# Editing a minibinder against a translation initiation inhibitor

The target is a translation initiation inhibitor from Pseudomonadota, possibly one domain of the full protein.

Target sequence: MSVEYLSPAGSFTPTGTWSLASRAGDYVFVAGMRGIDPETNALVEGDEDRIRQAFLNMQYIAASEGAGLNDAVRFTVYVTDMDRYRPIVNKVQAELWSGGPYPPRTILEVSALNQDDIFEVEGTFYAPR

Starting minibinder sequence: MRYTVYLDEDFTTAEVYDKNKDETVTGEIKKIKKYNKEVAFVLVEFEDGKLEWYVADLKNLIR

Structure prediction before any mutation:
Amino acid sequence: MSVEYLSPAGSFTPTGTWSLASRAGDYVFVAGMRGIDPETNALVEGDEDRIRQAFLNMQYIAASEGAGLNDAVRFTVYVTDMDRYRPIVNKVQAELWSGGPYPPRTILEVSALNQDDIFEVEGTFYAPR
Amino acid sequence: MRYTVYLDEDFTTAEVYDKNKDETVTGEIKKIKKYNKEVAFVLVEFEDGKLEWYVADLKNLIR
């Protein structure tokens, strides 16, 4: 069995040394997603809209392999200001998971993200073929 | 994929087929956000008040 690197159609194009996701067996591992508009390749304006876009980017990649948000095994959230952004992350998660149940989550504060961004999320999905 | 979503032409109503339950449930589209020319995210509200986001193929229309 080998690791397969994924490049789902319609996703934005990675500009660096990474893949959007990988598959090993029944599991899909989605790279860190930021709130990039897939049509413009630019960051979405507004804190909440950008955070939502990042989650939606992760959802799109998981869906390309047949998984939905309820198939998330876990995800990790990176924010640049815990007090400011964690409440917004919680609001977006409540919206996307319809008030729960929620997958296991790690959330941590980091000193910087690329392009002075505010939020990044990575996740693992159960997506049997 | 557990869910297949069908949209009406004016994007006000969605039918959500759940493969695991072999059931279709209809809801009101509250928000739509195009991802690309073929795919959108839709927020659907059901009669019980639940709100859930789905990935929908824009070509999947309700008859």

Every structure and every binding outcome described here was computed, not measured in a laboratory.

## Y35F

Variant Y35F, modelled against the target, shows no predicted change in affinity, and the starting design remains the incumbent. Tyr35 sits on the binder's third strand, and the edit removes only its hydroxyl, keeping the aromatic ring. Neither the starting design nor the variant settles into a pose the prediction is sure of, so there are no reliable contacts to compare. What Tyr35 does at the interface is still open.

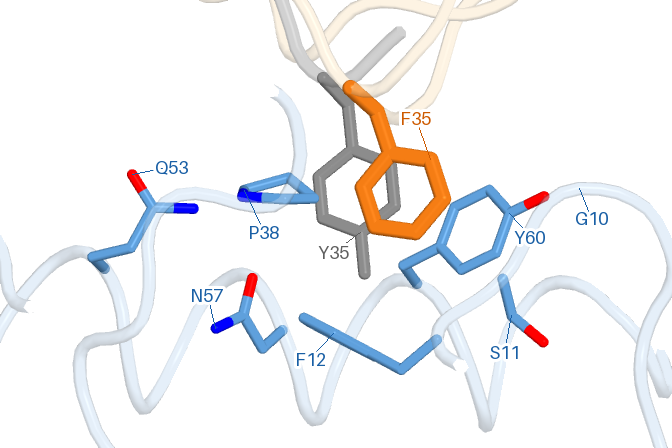
Close-up of Y35F, with the old side chain in gray, the new one in orange and target residues in blue, including Pro38, Asn57 and Tyr60. These views use one predicted model apiece and draw its polar contacts as dashes; the text counts only contacts that most of the models share.

## L51F

With the L51F variant, predicted binding holds steady, and the incumbent stays. Leu51 is on the binder's fifth strand. Phenylalanine is larger and aromatic but just as greasy, so this is a change of size and shape more than of character. The pose is uncertain both before and after, and the contacts cannot say whether the side chain at this position meets the target at all.

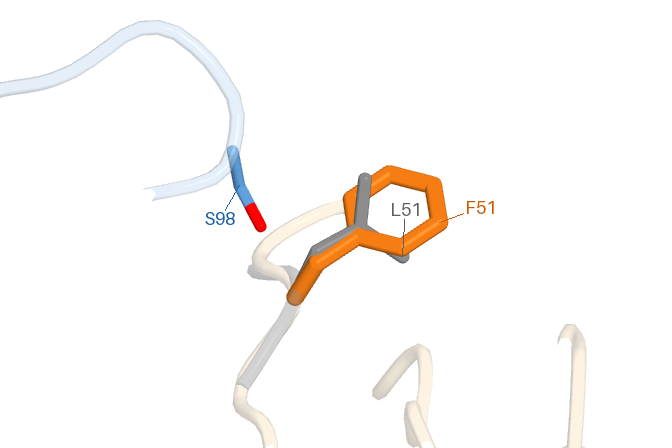
Close-up of L51F, with the old binder laid onto the new pose and Ser98 of the target drawn.

## M1V + E52N

If the M1V + E52N variant were adopted, the binder would be expected to bind the target as before, so the incumbent is kept. Met1 is in the loop at the start of the chain, and valine there is a shorter hydrophobic side chain. Glu52, on strand 5, gives up its negative charge for a neutral polar amide. No dependable pose emerges with either sequence. Because the edits were made together, an effect of one could also be hiding an opposite effect of the other.

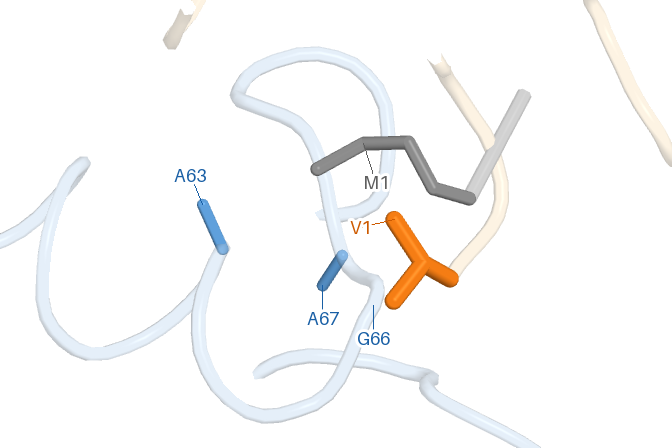
Close-up of the M1V edit, with Ala63, Gly66 and Ala67 of the target drawn.

## F41P

Variant F41P, modelled against the target, shows a predicted loss in affinity, and the incumbent is retained. Phe41 lies on the binder's fourth strand. The edit takes away an aromatic ring and puts in proline, which has no backbone N–H to offer and generally fits poorly within a strand. Damage to the binder's own fold is therefore a plausible cause, though only an inference: with no trustworthy pose on either side, a lost target contact can be neither shown nor excluded.

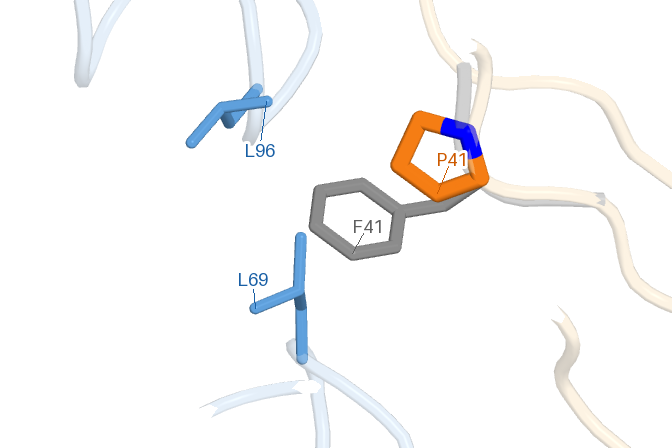
Close-up of F41P, with the old binder laid onto the new pose and Leu69 and Leu96 of the target drawn.

## K31L

With K31L, binding is predicted to hold steady, and the incumbent carries on. Lys31 is on strand 3, and leucine replaces its positive charge with a hydrophobic side chain. That is a considerable change in chemistry, so the flat result may mean that this position has little to do with the target. With the placement of the binder still unsettled, that remains a guess.

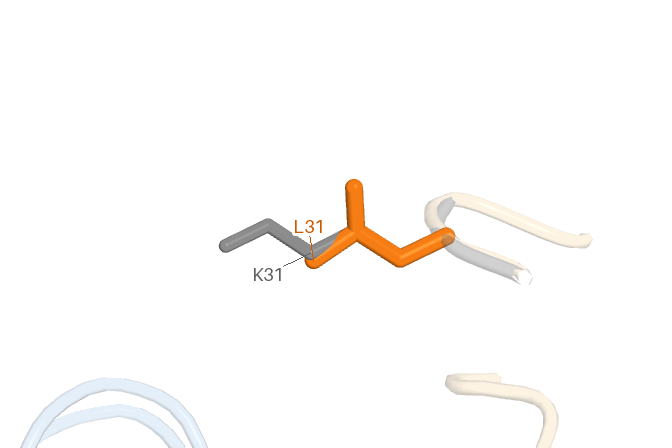
Close-up of K31L, with the old binder laid onto the new pose; no target residue is close enough to be drawn.

## W53F

Adopting the W53F variant would be expected to leave the binder holding the target as before, so the incumbent stays in place. Trp53 is on strand 5 and has no reliable contacts in the incumbent. In the variant, Phe53 does find a modelled place against Leu69 and Leu96 of the target. An aromatic ring beside two leucines is sensible hydrophobic chemistry, yet it brings no predicted gain. The contacts do not explain why.

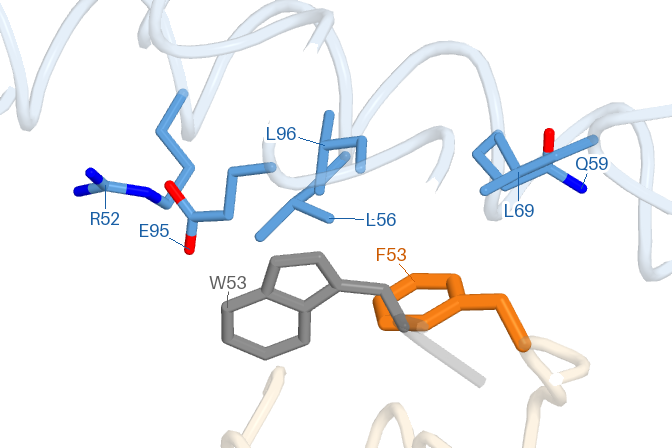
Close-up of W53F, with target residues including Leu69, Glu95 and Leu96 drawn.

## M1Y + E52Y

Variant M1Y + E52Y, modelled against the target, shows no predicted change in affinity, and the incumbent is unchanged. Two tyrosines come in, one in the N-terminal loop and one on strand 5, where Glu52 also loses its charge. Added aromatic surface often helps a binder, but here neither new ring gains a dependable contact. The two effects cannot be separated.

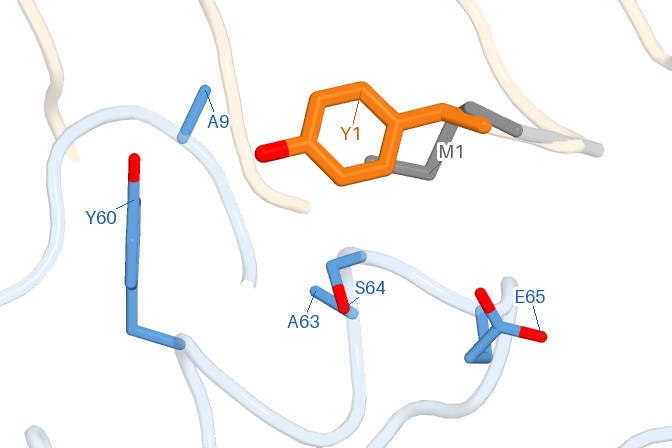
Close-up of the M1Y edit, with the old binder laid onto the new pose and target residues including Tyr60, Ala63 and Ser64 drawn.

## N36L + W53E

With N36L + W53E, predicted binding weakens, and the incumbent is kept. Asn36, on strand 3, changes from polar to hydrophobic, while Trp53, on strand 5, changes from a large aromatic to a negatively charged side chain. The pose is unclear in both designs. Glutamate cannot replace the hydrophobic surface of tryptophan, which may contribute to the loss, but the leucine at position 36 could equally be responsible.

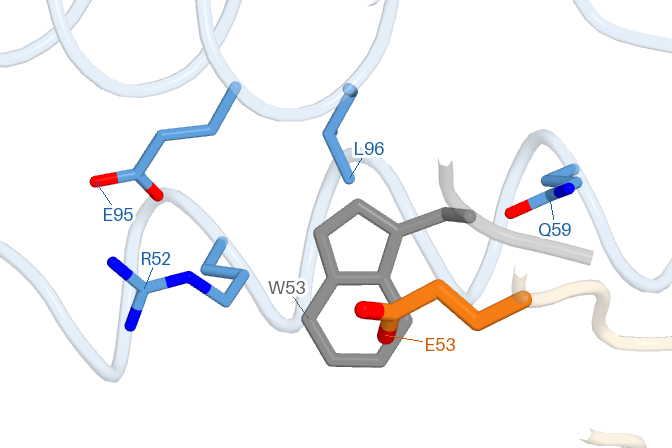
Close-up of the W53E edit, with Arg52, Gln59, Glu95 and Leu96 of the target drawn.

## M1F

Once the M1F variant is adopted, the binder is predicted to bind the target more tightly, and this design becomes the new incumbent. Met1 had no reliable contact. Phe1 now sits against Tyr60, Ala63 and Ser64 of the target, and its backbone forms a hydrogen bond with the backbone of Ser64. A likely reason for the gain is that the aromatic ring suits the surface offered by Tyr60 and Ala63, giving the N-terminal loop a definite place to rest.

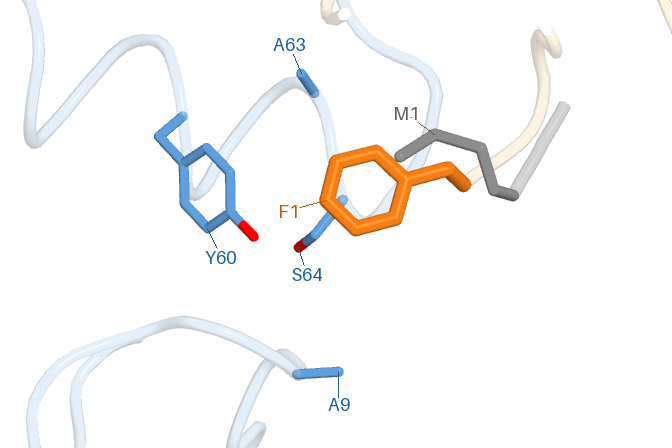
Close-up of M1F, with the old binder laid onto the new pose and Ala9, Tyr60, Ala63 and Ser64 of the target drawn.

## R2L

Variant R2L, modelled against the target, shows a predicted loss in affinity, so the incumbent with Phe1 stays. Arg2 is next to Phe1 in the N-terminal loop and rests against Gly66 of the target. Leu2 still touches Gly66, so that contact does not account for the result. What disappears is the neighboring backbone hydrogen bond between Phe1 and Ser64. The edit may act indirectly, by disturbing how the loop sits.

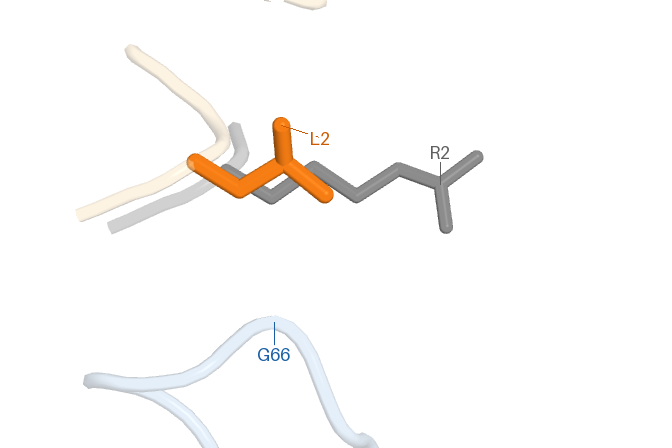
Close-up of R2L, with Gly66 of the target drawn.

## R2Q + W53T

With R2Q + W53T, binding is predicted to weaken, and the incumbent is retained. In the incumbent, Arg2 lies against Gly66, and the side chain of Trp53 forms a hydrogen bond to the backbone of Leu96. Gln2 makes only faint contact with Ser64, Glu65 and Gly66. Thr53 loses the bond to Leu96 and is left with a marginal contact to Gln59. The Phe1–Ser64 backbone bond is gone as well. Both replacements are smaller than the originals, which fits the thinner interface, but the loss cannot be divided between them.

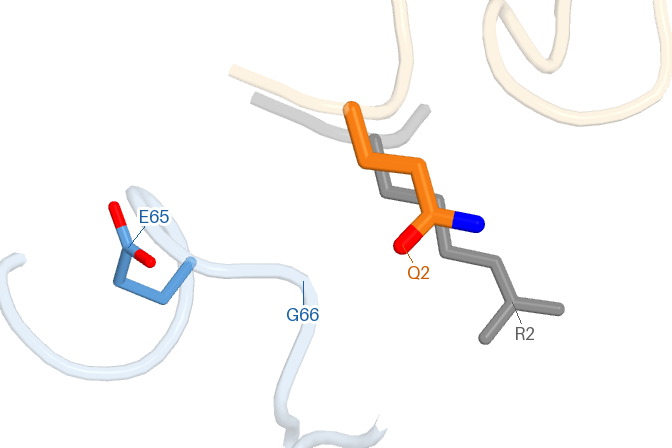
Close-up of the R2Q edit, with Glu65 and Gly66 of the target drawn.

## K21E + N36R

Once the K21E + N36R variant is adopted, the binder is expected to hold the target more tightly, and it becomes the new incumbent. Position 21, in a loop, has no lasting target contact as lysine or as glutamate. Position 36, on strand 3, changes far more. Asn36 only rests against Glu39 of the target, whereas Arg36 lies against Gly10 and Glu39, and its side chain forms hydrogen bonds to the backbone of Gly10 and to Tyr60. The longer, positively charged side chain probably helps by reaching these polar partners next to an acidic residue. Still, the edits came together, and a contribution from K21E is not ruled out.

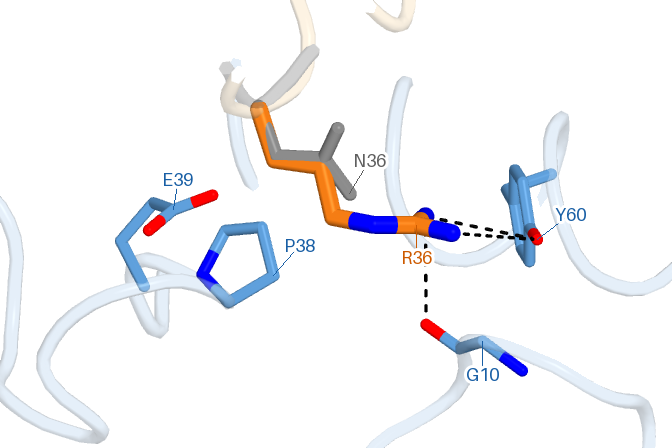
Close-up of the N36R edit, with Gly10, Pro38, Glu39 and Tyr60 of the target drawn.

## Y35K

Variant Y35K, modelled against the target, shows a large predicted loss in affinity, and the incumbent stays. Tyr35 now has a defined role: its ring lies against Pro38, Leu56, Asn57 and Tyr60 of the target, and it also forms a hydrogen bond to Asn57. With lysine, the confident pose disappears altogether. A flexible, charged side chain is a poor substitute for an aromatic ring in a largely hydrophobic setting, which is the likely reason.

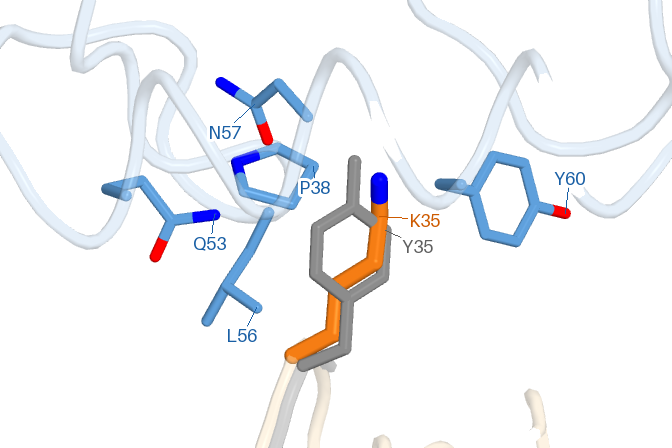
Close-up of Y35K, with target residues including Pro38, Leu56, Asn57 and Tyr60 drawn.

## Y35F, in the new background

With Y35F made on the current incumbent, predicted binding holds steady, and the incumbent is kept. Phe35 loses the hydrogen bond to Asn57 but keeps the ring against Pro38, Leu56, Asn57 and Tyr60. The inference is that the ring matters more than the hydroxyl, whose hydrogen bond appears to add little to the predicted affinity.

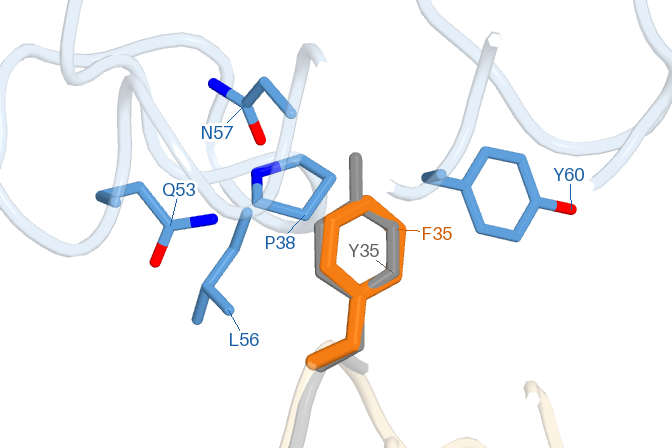
Close-up of Y35F, with target residues including Pro38, Leu56, Asn57 and Tyr60 drawn.

## K33N

Once the K33N variant is adopted, the binder is predicted to bind more tightly, and this design becomes the incumbent. Lys33, on strand 3, forms a salt bridge with Glu95 of the target but also sits near Arg52, which carries the same positive charge. Asn33 gives up the salt bridge and makes only light contact with Leu56 and Leu96. Since a favorable contact is lost and little is gained in its place, relief from the repulsion by Arg52 is a reasonable explanation, though not a proven one.

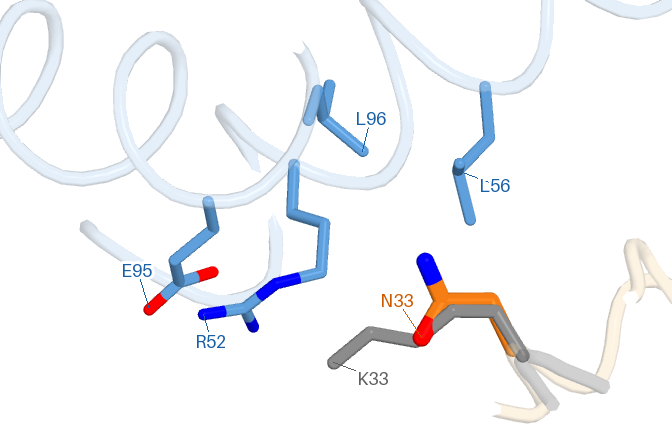
Close-up of K33N, with Arg52, Leu56, Glu95 and Leu96 of the target drawn.

## F1G + F41W

Variant F1G + F41W, modelled against the target, shows a large predicted loss in affinity, and the incumbent stands. Phe1 had been resting against Tyr60, Ala63 and Ser64, with its backbone bonded to that of Ser64, while Phe41 lay against Leu56, Gln59 and Tyr60. In the variant, neither position keeps a dependable contact. Glycine has no side chain to replace the ring of Phe1, and tryptophan may be too bulky for the space Phe41 fills. How much each edit contributes is unknown.

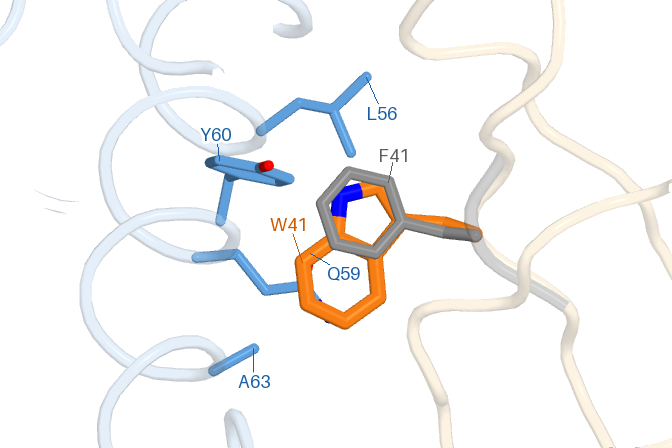
Close-up of the F41W edit, with Leu56, Gln59, Tyr60 and Ala63 of the target drawn.

## The final design

The best design of the run is the one reached with K33N. It carries M1F, K21E, N36R and K33N together, and its predicted affinity is far better than that of the starting design. It also has a confident modelled interface, which the start lacked.

Final minibinder sequence: FRYTVYLDEDFTTAEVYDKNEDETVTGEIKKINKYRKEVAFVLVEFEDGKLEWYVADLKNLIR

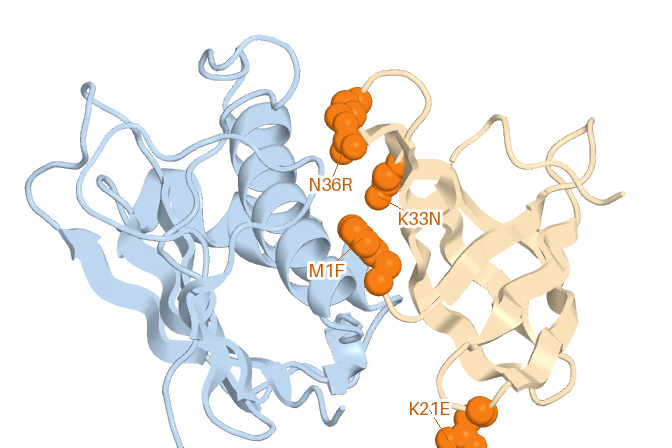
The whole final complex, with the target in pale blue, the binder in pale orange and the side chains that differ from the start shown as orange spheres.

## What this target wants from a binder

The predictions favor a binder that lays aromatic side chains along the target helix containing Leu56, Asn57, Tyr60 and Ala63, with polar contacts around the edge.

At position 1, they favor phenylalanine, which rests against Tyr60, Ala63 and Ser64. Valine and tyrosine brought no gain there, though each was tried alongside a change at position 52 and before the pose was settled. At position 35, an aromatic ring is what counts: tyrosine and phenylalanine are predicted to do equally well, and lysine does badly. Position 41 appears to suit phenylalanine, against Leu56, Gln59 and Tyr60. Proline is predicted to be worse, and tryptophan was tried only together with the loss of Phe1.

At position 36, a long, positively charged arginine can reach Gly10, Glu39 and Tyr60, although its gain came alongside K21E. At position 33, near Arg52, neutral asparagine is favored over lysine, even at the cost of a salt bridge. Position 2 is best left as arginine, since leucine alone is predicted to weaken binding. At position 53, tryptophan lies against Leu69 and bonds to the backbone of Leu96. Phenylalanine was predicted to match it in the starting design, while glutamate and threonine appeared only in losing pairs, so the case against them is suggestive.

Two further contacts in the final model were never tested by an edit: Val55 against Tyr60, and the backbone of Lys37 hydrogen-bonded to Glu39.

The main things to avoid are a charged side chain in place of the ring at position 35, a positive charge beside Arg52, and edits that unsettle the N-terminal loop.